User: A cysteine, one of a cluster in and around a loop, marks this site on ArsD, the bacterial arsenical resistance operon repressor. The binder is a 92-residue minibinder.

Target sequence: MKKILIYDPAMCCASGVCGPEVDPLLPRFAGMLAQLEGQGVEVERYNLAQQPIAFAQNTDVRAVLEKEGPEALPLIYIDGELVMQGRYPEMEERGAWVKQARQATAEISSE

Starting binder: SPALKFLIKLIKMIVRTFFKHRREHRAAAGKGGDLAEDLAEEERVESALVRFARGEAEEAETLIEAEPLSPENRKIARFLGRQVEKLKKFLQ

Backbone model:
């Protein structure tokens, strides 16, 4: 795993008008992303309210939004491939992605 | 135009998900307010941004500045309006 790309729904927390985060998956997802960054994975993340141009510039993201609407968000890409939509990864899925990133780093080092 | 239609769809998505997330966040923090008032202000912000996208800037400005739109929601409307303007230029 070299890069993870996330297109988040419009969340008020990014605008500075929200209080504490209430979805427990979001702090756990942020923790997973920090762990992936520590393993050398590039993390790129866009919020629909903050960076709407990023959503319009990606033809795949644009097509998904036009067809399915905002419930399709988040859209999560790993190495350019859409791996998840409409939800954030649960504990087992987060563990698998961290392991995948660790294995990729170990293989590069041994080659 | 197809670009205008997509812009309007994005505006509706942005406004509806932003305000829905804020309502959920406030409710979880025990700070939920009057739902009907919040939905009415959400609709006014959405209408203003849609009018702005259609080139109806005077009508959009009236909706943003009119009472009873709260100062907080007025700031949100202006913030989102700047994003809509950038997006409109990008989409042509």
């Amino acid at each position: 795993m070299k890069k993870i790309l996330i297109y988040d729904p419009a969340m008020c927390c990014a605008s500075g008008v929200c209080g504490p985060e209430v979805d427990p998956l979001l702090p756990r997802f942020a923790g997973m992303l920090a762990q992936l960054e520590g393993q050398g994975v590039e993390v790129e993340r866009y919020n629909l309210a903050q960076q709407p141009i990023a959503f319009a510039q990606n033809t795949d993201v644009r097509a998904v939004l036009e067809k399915e609407g905002p419930e399709a968000l988040p859209l999560i890409y790993i190495d350019g491939e859409l791996v998840m939509q409409g939800r954030y990864p649960e504990m087992e899925e987060r563990g698998a992605w961290v392991k995948q990133a660790r294995q990729a780093t170990a293989e590069i080092s041994s080659e | 135009s197809p670009a205008l239609k997509f812009l309007i769809k994005l505006i509706k998505m942005i406004v509806r998900t932003f305000f829905k997330h804020r309502r959920e966040h406030r409710a979880a923090a025990g700070k939920g307010g009057d739902l009907a008032e919040d939905l009415a202000e959400e609709e006014r912000v959405e209408s203003a941004l849609v009018r702005f996208a259609r080139g109806e800037a005077e009508e959009a400005e009236t909706l943003i500045e009119a009472e009873p739109l709260s100062p907080e929601n007025r700031k949100i409307a202006r913030f989102l309006g700047r994003q809509v303007e950038k997006l409109k230029k990008f989409l042509q």

How do they meet?

Reply: That cysteine, target C12, lies against binder helix 1, while binder helix 4 reaches target P52 and I53. Every structure and outcome here is computed by prediction, with no binding measured. Each trial makes a replacement in the best design so far, called the reference.

User: What does R22→M do in helix 1?

Reply: Predicted affinity rises, and this design becomes the reference. Arginine rests against target C12; methionine keeps that contact and adds C18. A flexible, uncharged side chain plausibly suits these sulfur-bearing neighbours. Binder H21 also gains a hydrogen bond to target E21.

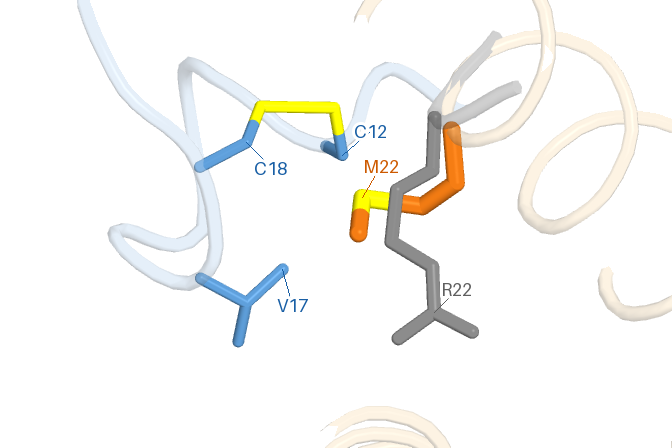
R22→M is shown with the old side chain gray, the new one orange, and target C12, V17 and C18 blue. Only one of the repeated predictions is pictured each time, with dashes for its possible hydrogen bonds; some don't hold up in repeat predictions, and the text doesn't count them.

User: And F79→P, in helix 4?

Reply: Predicted affinity holds about level, so the reference stays. Proline gives up the ring's contacts with target S15, A49 and Q50. New contacts, including binder L80 with target A49 and binder Q83 with target P52, may compensate.

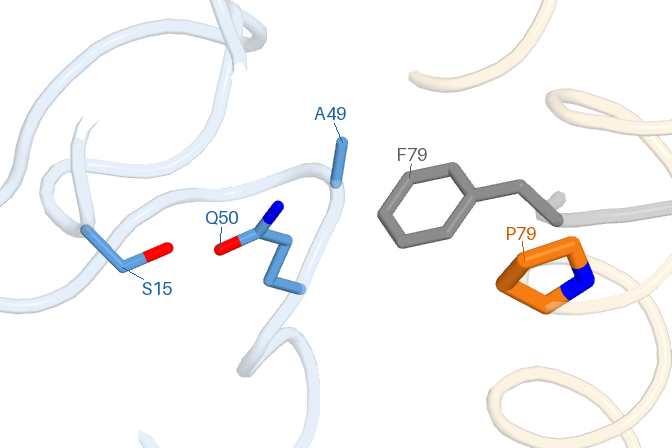
F79→P appears beside target S15, A49 and Q50.

User: What about L91→Q, near the binder's end?

Reply: Predicted affinity falls, and leucine is kept. It only grazes target A56 and R62, while glutamine makes no lasting contact. So small a loss hardly explains the result, though leucine might help hold the binder's helices together.

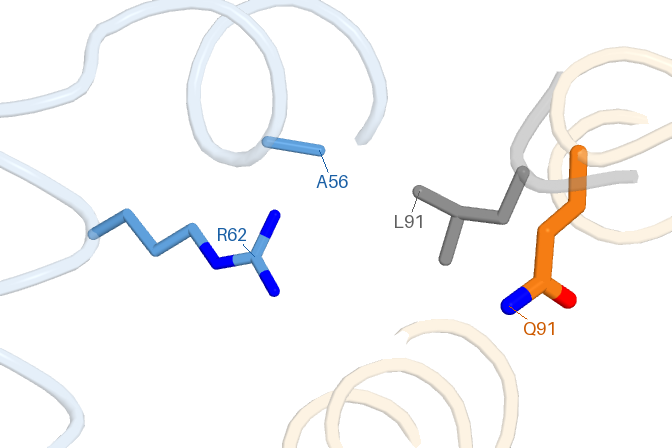
L91→Q is drawn with target A56 and R62.

User: How does K86→R fare in the same helix?

Reply: There is little change in predicted affinity, and lysine stays. Both side chains are long and positive, and both merely brush target I53.

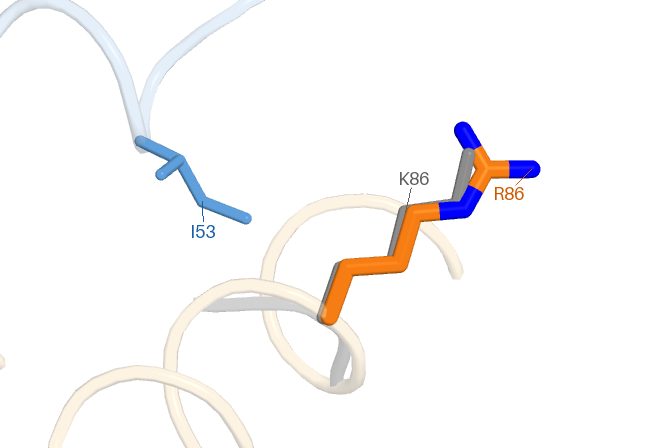
K86→R is shown near target I53.

User: Back in helix 1, what follows from H21→Q?

Reply: Predicted affinity falls sharply, so histidine remains. It lies against target M11, C12 and C13, hydrogen bonding to the C12 backbone and to E21. Glutamine keeps only the M11 contact and bonds to the target's A10 backbone instead. The ring seems to combine a packing surface with well-placed polar atoms in a way the amide cannot copy.

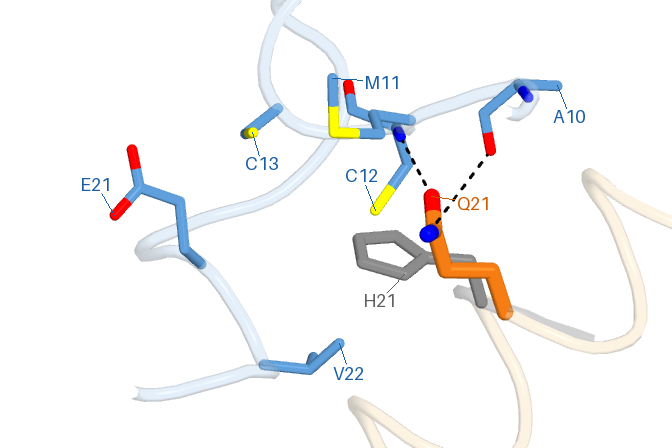
H21→Q sits among target A10, M11, C12, C13 and E21.

User: And L10→S, earlier in that helix?

Reply: Predicted affinity falls, leaving the reference as it is. Leucine lightly touches target L48 and L65, whereas serine has no steady partner, and binder H21 loses its hold on target C12. Nonpolar bulk here may help seat the helix.

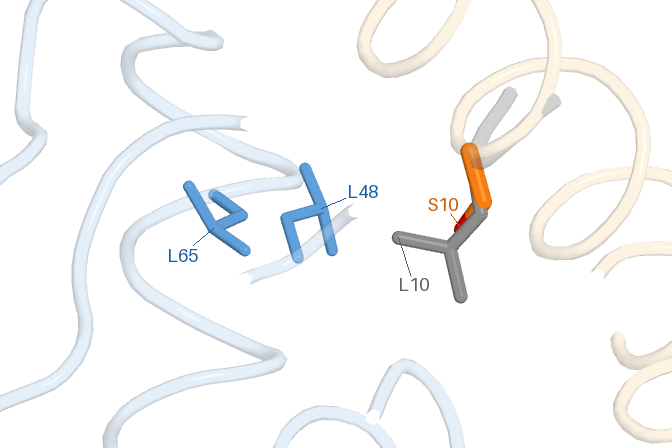
L10→S is pictured with target L48 and L65.

User: What happens with I14→L, one turn along?

Reply: Predicted affinity is essentially unchanged, and isoleucine is retained. Either isomer nestles against target L48 and A49, suggesting that this nonpolar patch tolerates different branching.

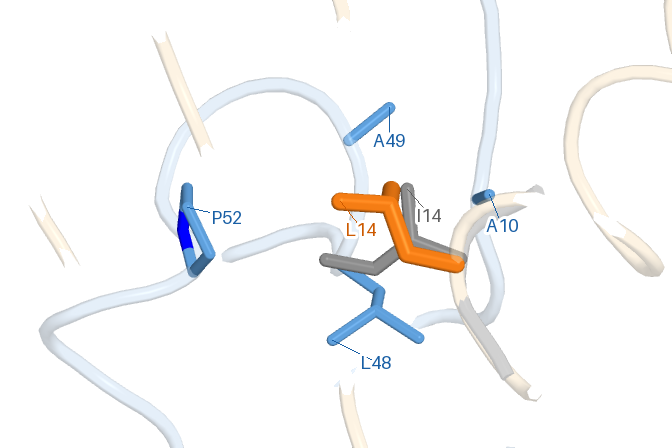
I14→L appears with target A10, L48, A49 and P52.

User: What does L87→F do in helix 4?

Reply: It brings a large fall in predicted affinity and is dropped. Leucine fits against target P52 and I53; phenylalanine leaves both and meets A56. The rigid ring is probably the wrong shape for that spot, despite being hydrophobic.

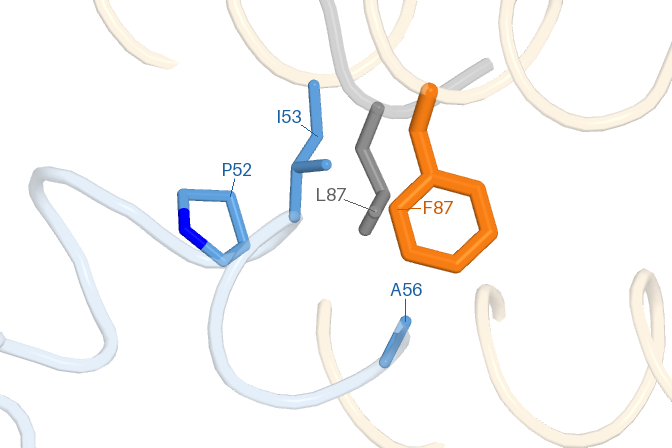
L87→F is drawn beside target P52, I53 and A56.

User: How about H25→F, in helix 1?

Reply: Predicted affinity falls, so histidine stays. It contacts target C13, C18, G19 and V22 and hydrogen bonds to the backbone of G19 and P20. Phenylalanine lies against target C12, E21 and V22, but its ring cannot make those bonds, which likely matters beside exposed loop backbone.

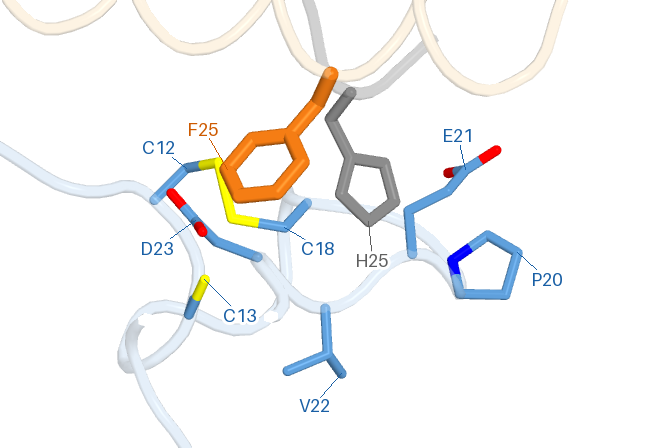
H25→F is shown with target C12, C13, C18, P20, E21 and V22.

User: And T17→Q, in the same helix?

Reply: Here predicted affinity rises, and Q17 joins M22 in the reference. Threonine touches only target P70. Glutamine rests against target P9 and A10 and hydrogen bonds to the backbone of A10 and P70. Its longer reach apparently lets the amide bridge separate target loops.

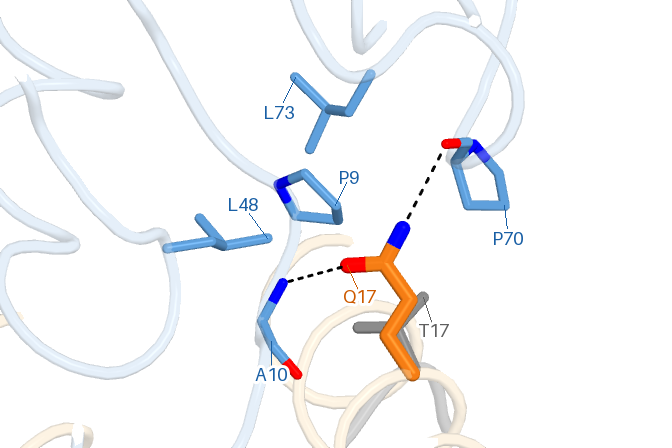
T17→Q appears among target P9, A10, L48, P70 and L73.

User: What comes of F90→Y, in helix 4?

Reply: Predicted affinity barely moves, and phenylalanine remains. Both rings cover target I53, A56 and Q57, and the added hydroxyl finds no hydrogen bond partner on the target.

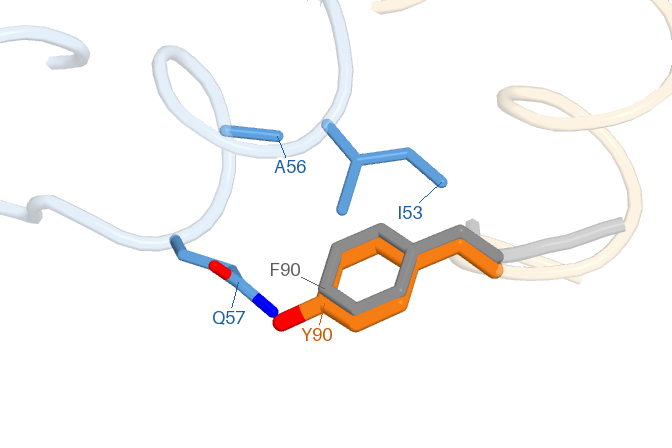
F90→Y is pictured against target I53, A56 and Q57.

User: Returning to binder position 10, what about L10→I?

Reply: This leaves predicted affinity about the same, so leucine stays. Isoleucine settles against target L48, where leucine skims L48 and L65. Taken with the serine trial, this suggests that nonpolar bulk matters more here than exact shape.

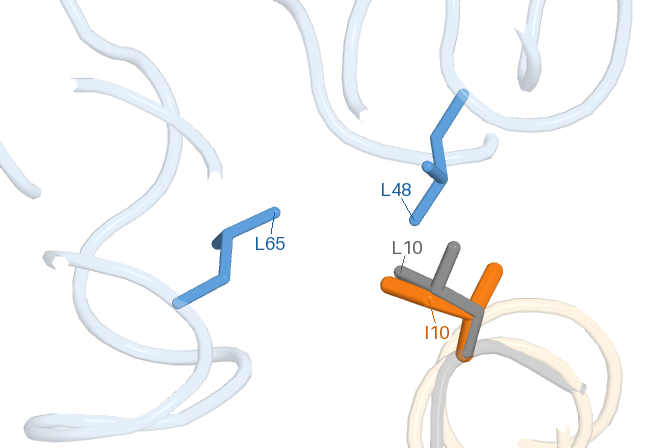
L10→I is drawn near target L48 and L65.

User: And L87→K, in helix 4?

Reply: Predicted affinity falls steeply, and the reference is unchanged. Leucine contacts target P52 and I53, but the lysine design cannot be placed reliably, so its contacts are unknown. A charge on this nonpolar patch is probably costly. With the phenylalanine result, it points to a need for both hydrophobicity and fit.

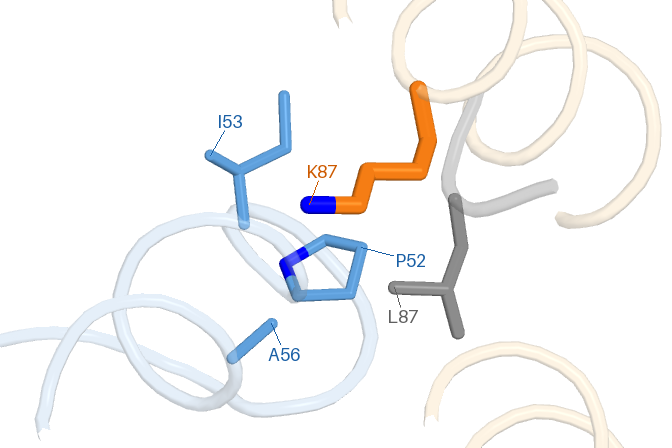
L87→K is shown with target P52, I53 and A56.

User: What does F18→N do, in the middle of helix 1?

Reply: Predicted affinity falls a long way, so phenylalanine is kept. It touches target A10, M11, C12, S15, V17 and A49, and its backbone hydrogen bonds to that of A10. Asparagine retains only packing against A10, and binder M22 loses target V17 and C18. A small polar group presumably leaves the pocket underfilled.

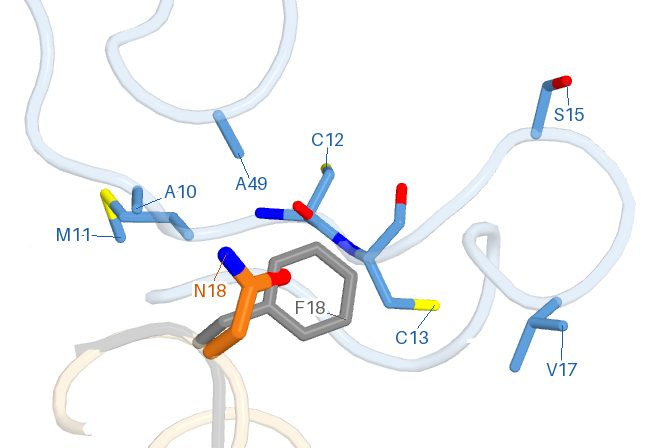
F18→N sits among target A10, M11, C12, S15, V17 and A49.

User: And F18→K at the same position?

Reply: Again predicted affinity falls heavily, and F18 stays. Of the ring's partners, lysine just grazes target A10, and binder H21 loses its bond to target E21. A long charged chain seems no better than a short polar one at replacing a broad nonpolar face.

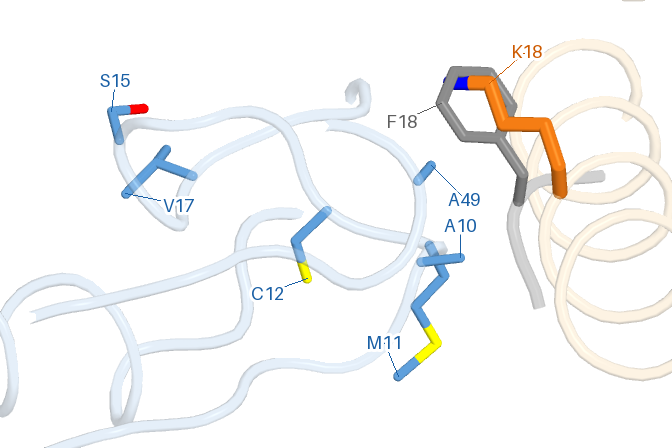
F18→K appears with target A10, M11, C12, S15, V17 and A49.

User: How does Q83→M fare in helix 4?

Reply: The fall in predicted affinity is large, and glutamine remains. Methionine presses more closely on target A49, Q50 and P52, which glutamine only brushes. However, binder K9 and F18 lose their hydrogen bonds to the target backbone, and binder F90 loses target A56. Tighter local packing may shift the rest of the interface.

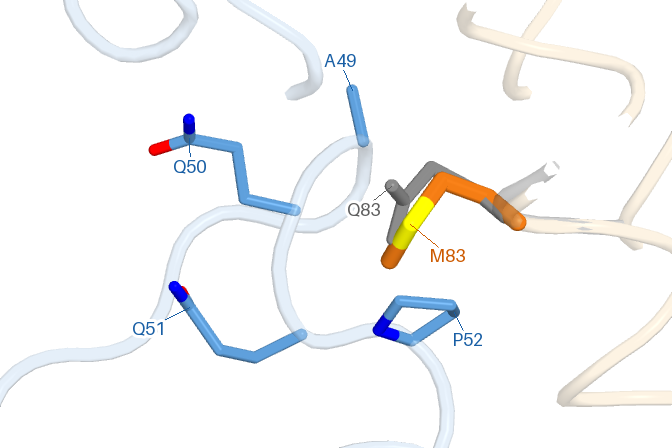
Q83→M is drawn beside target A49, Q50, Q51 and P52.

User: What about K9→L, early in helix 1?

Reply: Predicted affinity rises, and L9 is carried forward with Q17 and M22. Lysine hydrogen bonds to the backbone of target E66; leucine trades that for packing against L65 and E66. Binder M13 also exchanges target G69 for L73. Extending the nonpolar contact appears to be worth more than the lost bond.

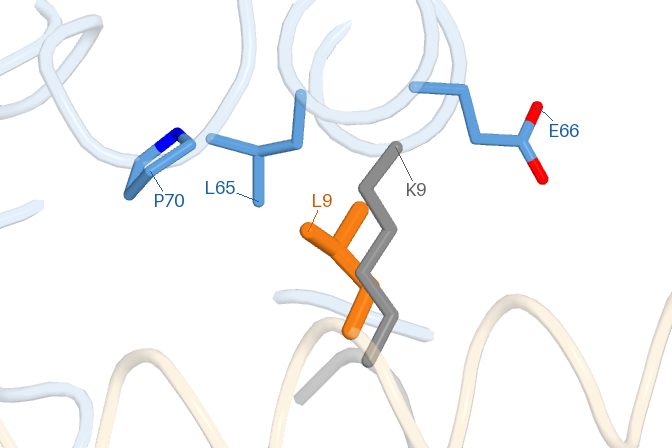
K9→L is pictured with target L65, E66 and P70.

User: And Q17→L, further along that helix?

Reply: Predicted affinity falls sharply, so glutamine is retained. Leucine touches only target P70, losing the packing against P9 and A10 and the bonds to the A10 and P70 backbone. Binder L9 and M13 lose some contacts too. Since neither threonine nor leucine forms the bridge, those bonds are the likely source of glutamine's advantage.

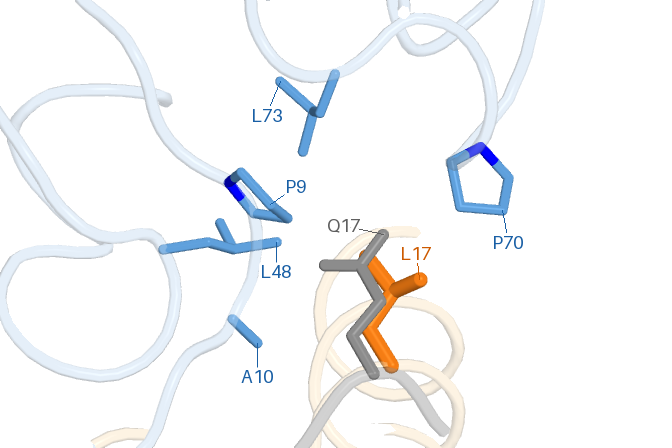
Q17→L is shown among target P9, A10, L48, P70 and L73.

User: What does K75→R do in helix 4?

Reply: Predicted affinity stays about where it is, and the replacement is not kept. Neither side chain makes lasting contact with the target.

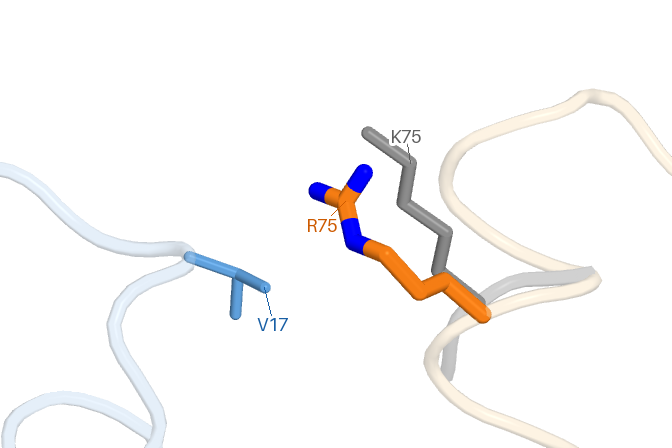
K75→R is drawn with target V17.

User: Which design is best overall?

Reply: The one carrying K9→L + T17→Q + R22→M, whose interface is confidently modelled and whose predicted affinity is far above that of the start.

Final binder: SPALKFLILLIKMIVRQFFKHMREHRAAAGKGGDLAEDLAEEERVESALVRFARGEAEEAETLIEAEPLSPENRKIARFLGRQVEKLKKFLQ

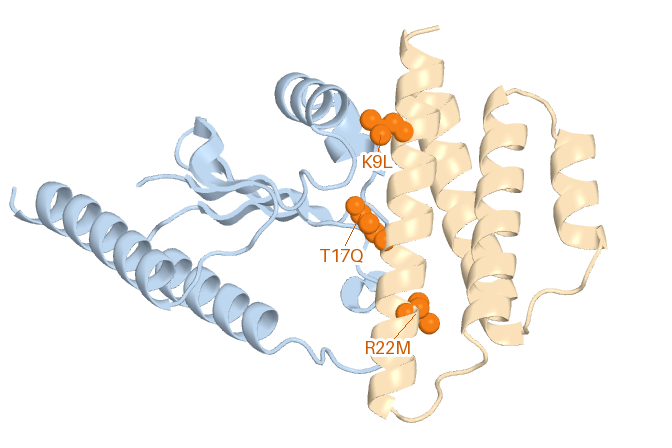
The whole final complex shows the target in pale blue and the binder in pale orange, with the side chains from K9→L + T17→Q + R22→M as orange spheres.

User: What does this target want from a binder?

Reply: The predictions favor a helix 1 that combines nonpolar packing with hydrogen bonds to the target's loop backbone. Around the target's cysteines, that means a broad aromatic ring at binder position 18, methionine at 22, and histidines at 21 and 25. Glutamine at binder position 17 links target A10 and P70. Nonpolar side chains at binder positions 9, 10, 13 and 14 suit the patch around target L48 and L65, although 13 is never varied.

On helix 4, they favor leucine at 87, against target P52, and leucine over glutamine at 91. Either phenylalanine or tyrosine serves at 90. They also prefer glutamine to methionine at 83, where it bonds to the backbone of target A49 and Q50 in the final model.

The replacements to avoid, by these predictions, put small polar or charged groups at binder position 18, a ring or charge at 87, or serine at 10. Glutamine at 21 and side chains that cannot hydrogen bond at 17 or 25 are also disfavored.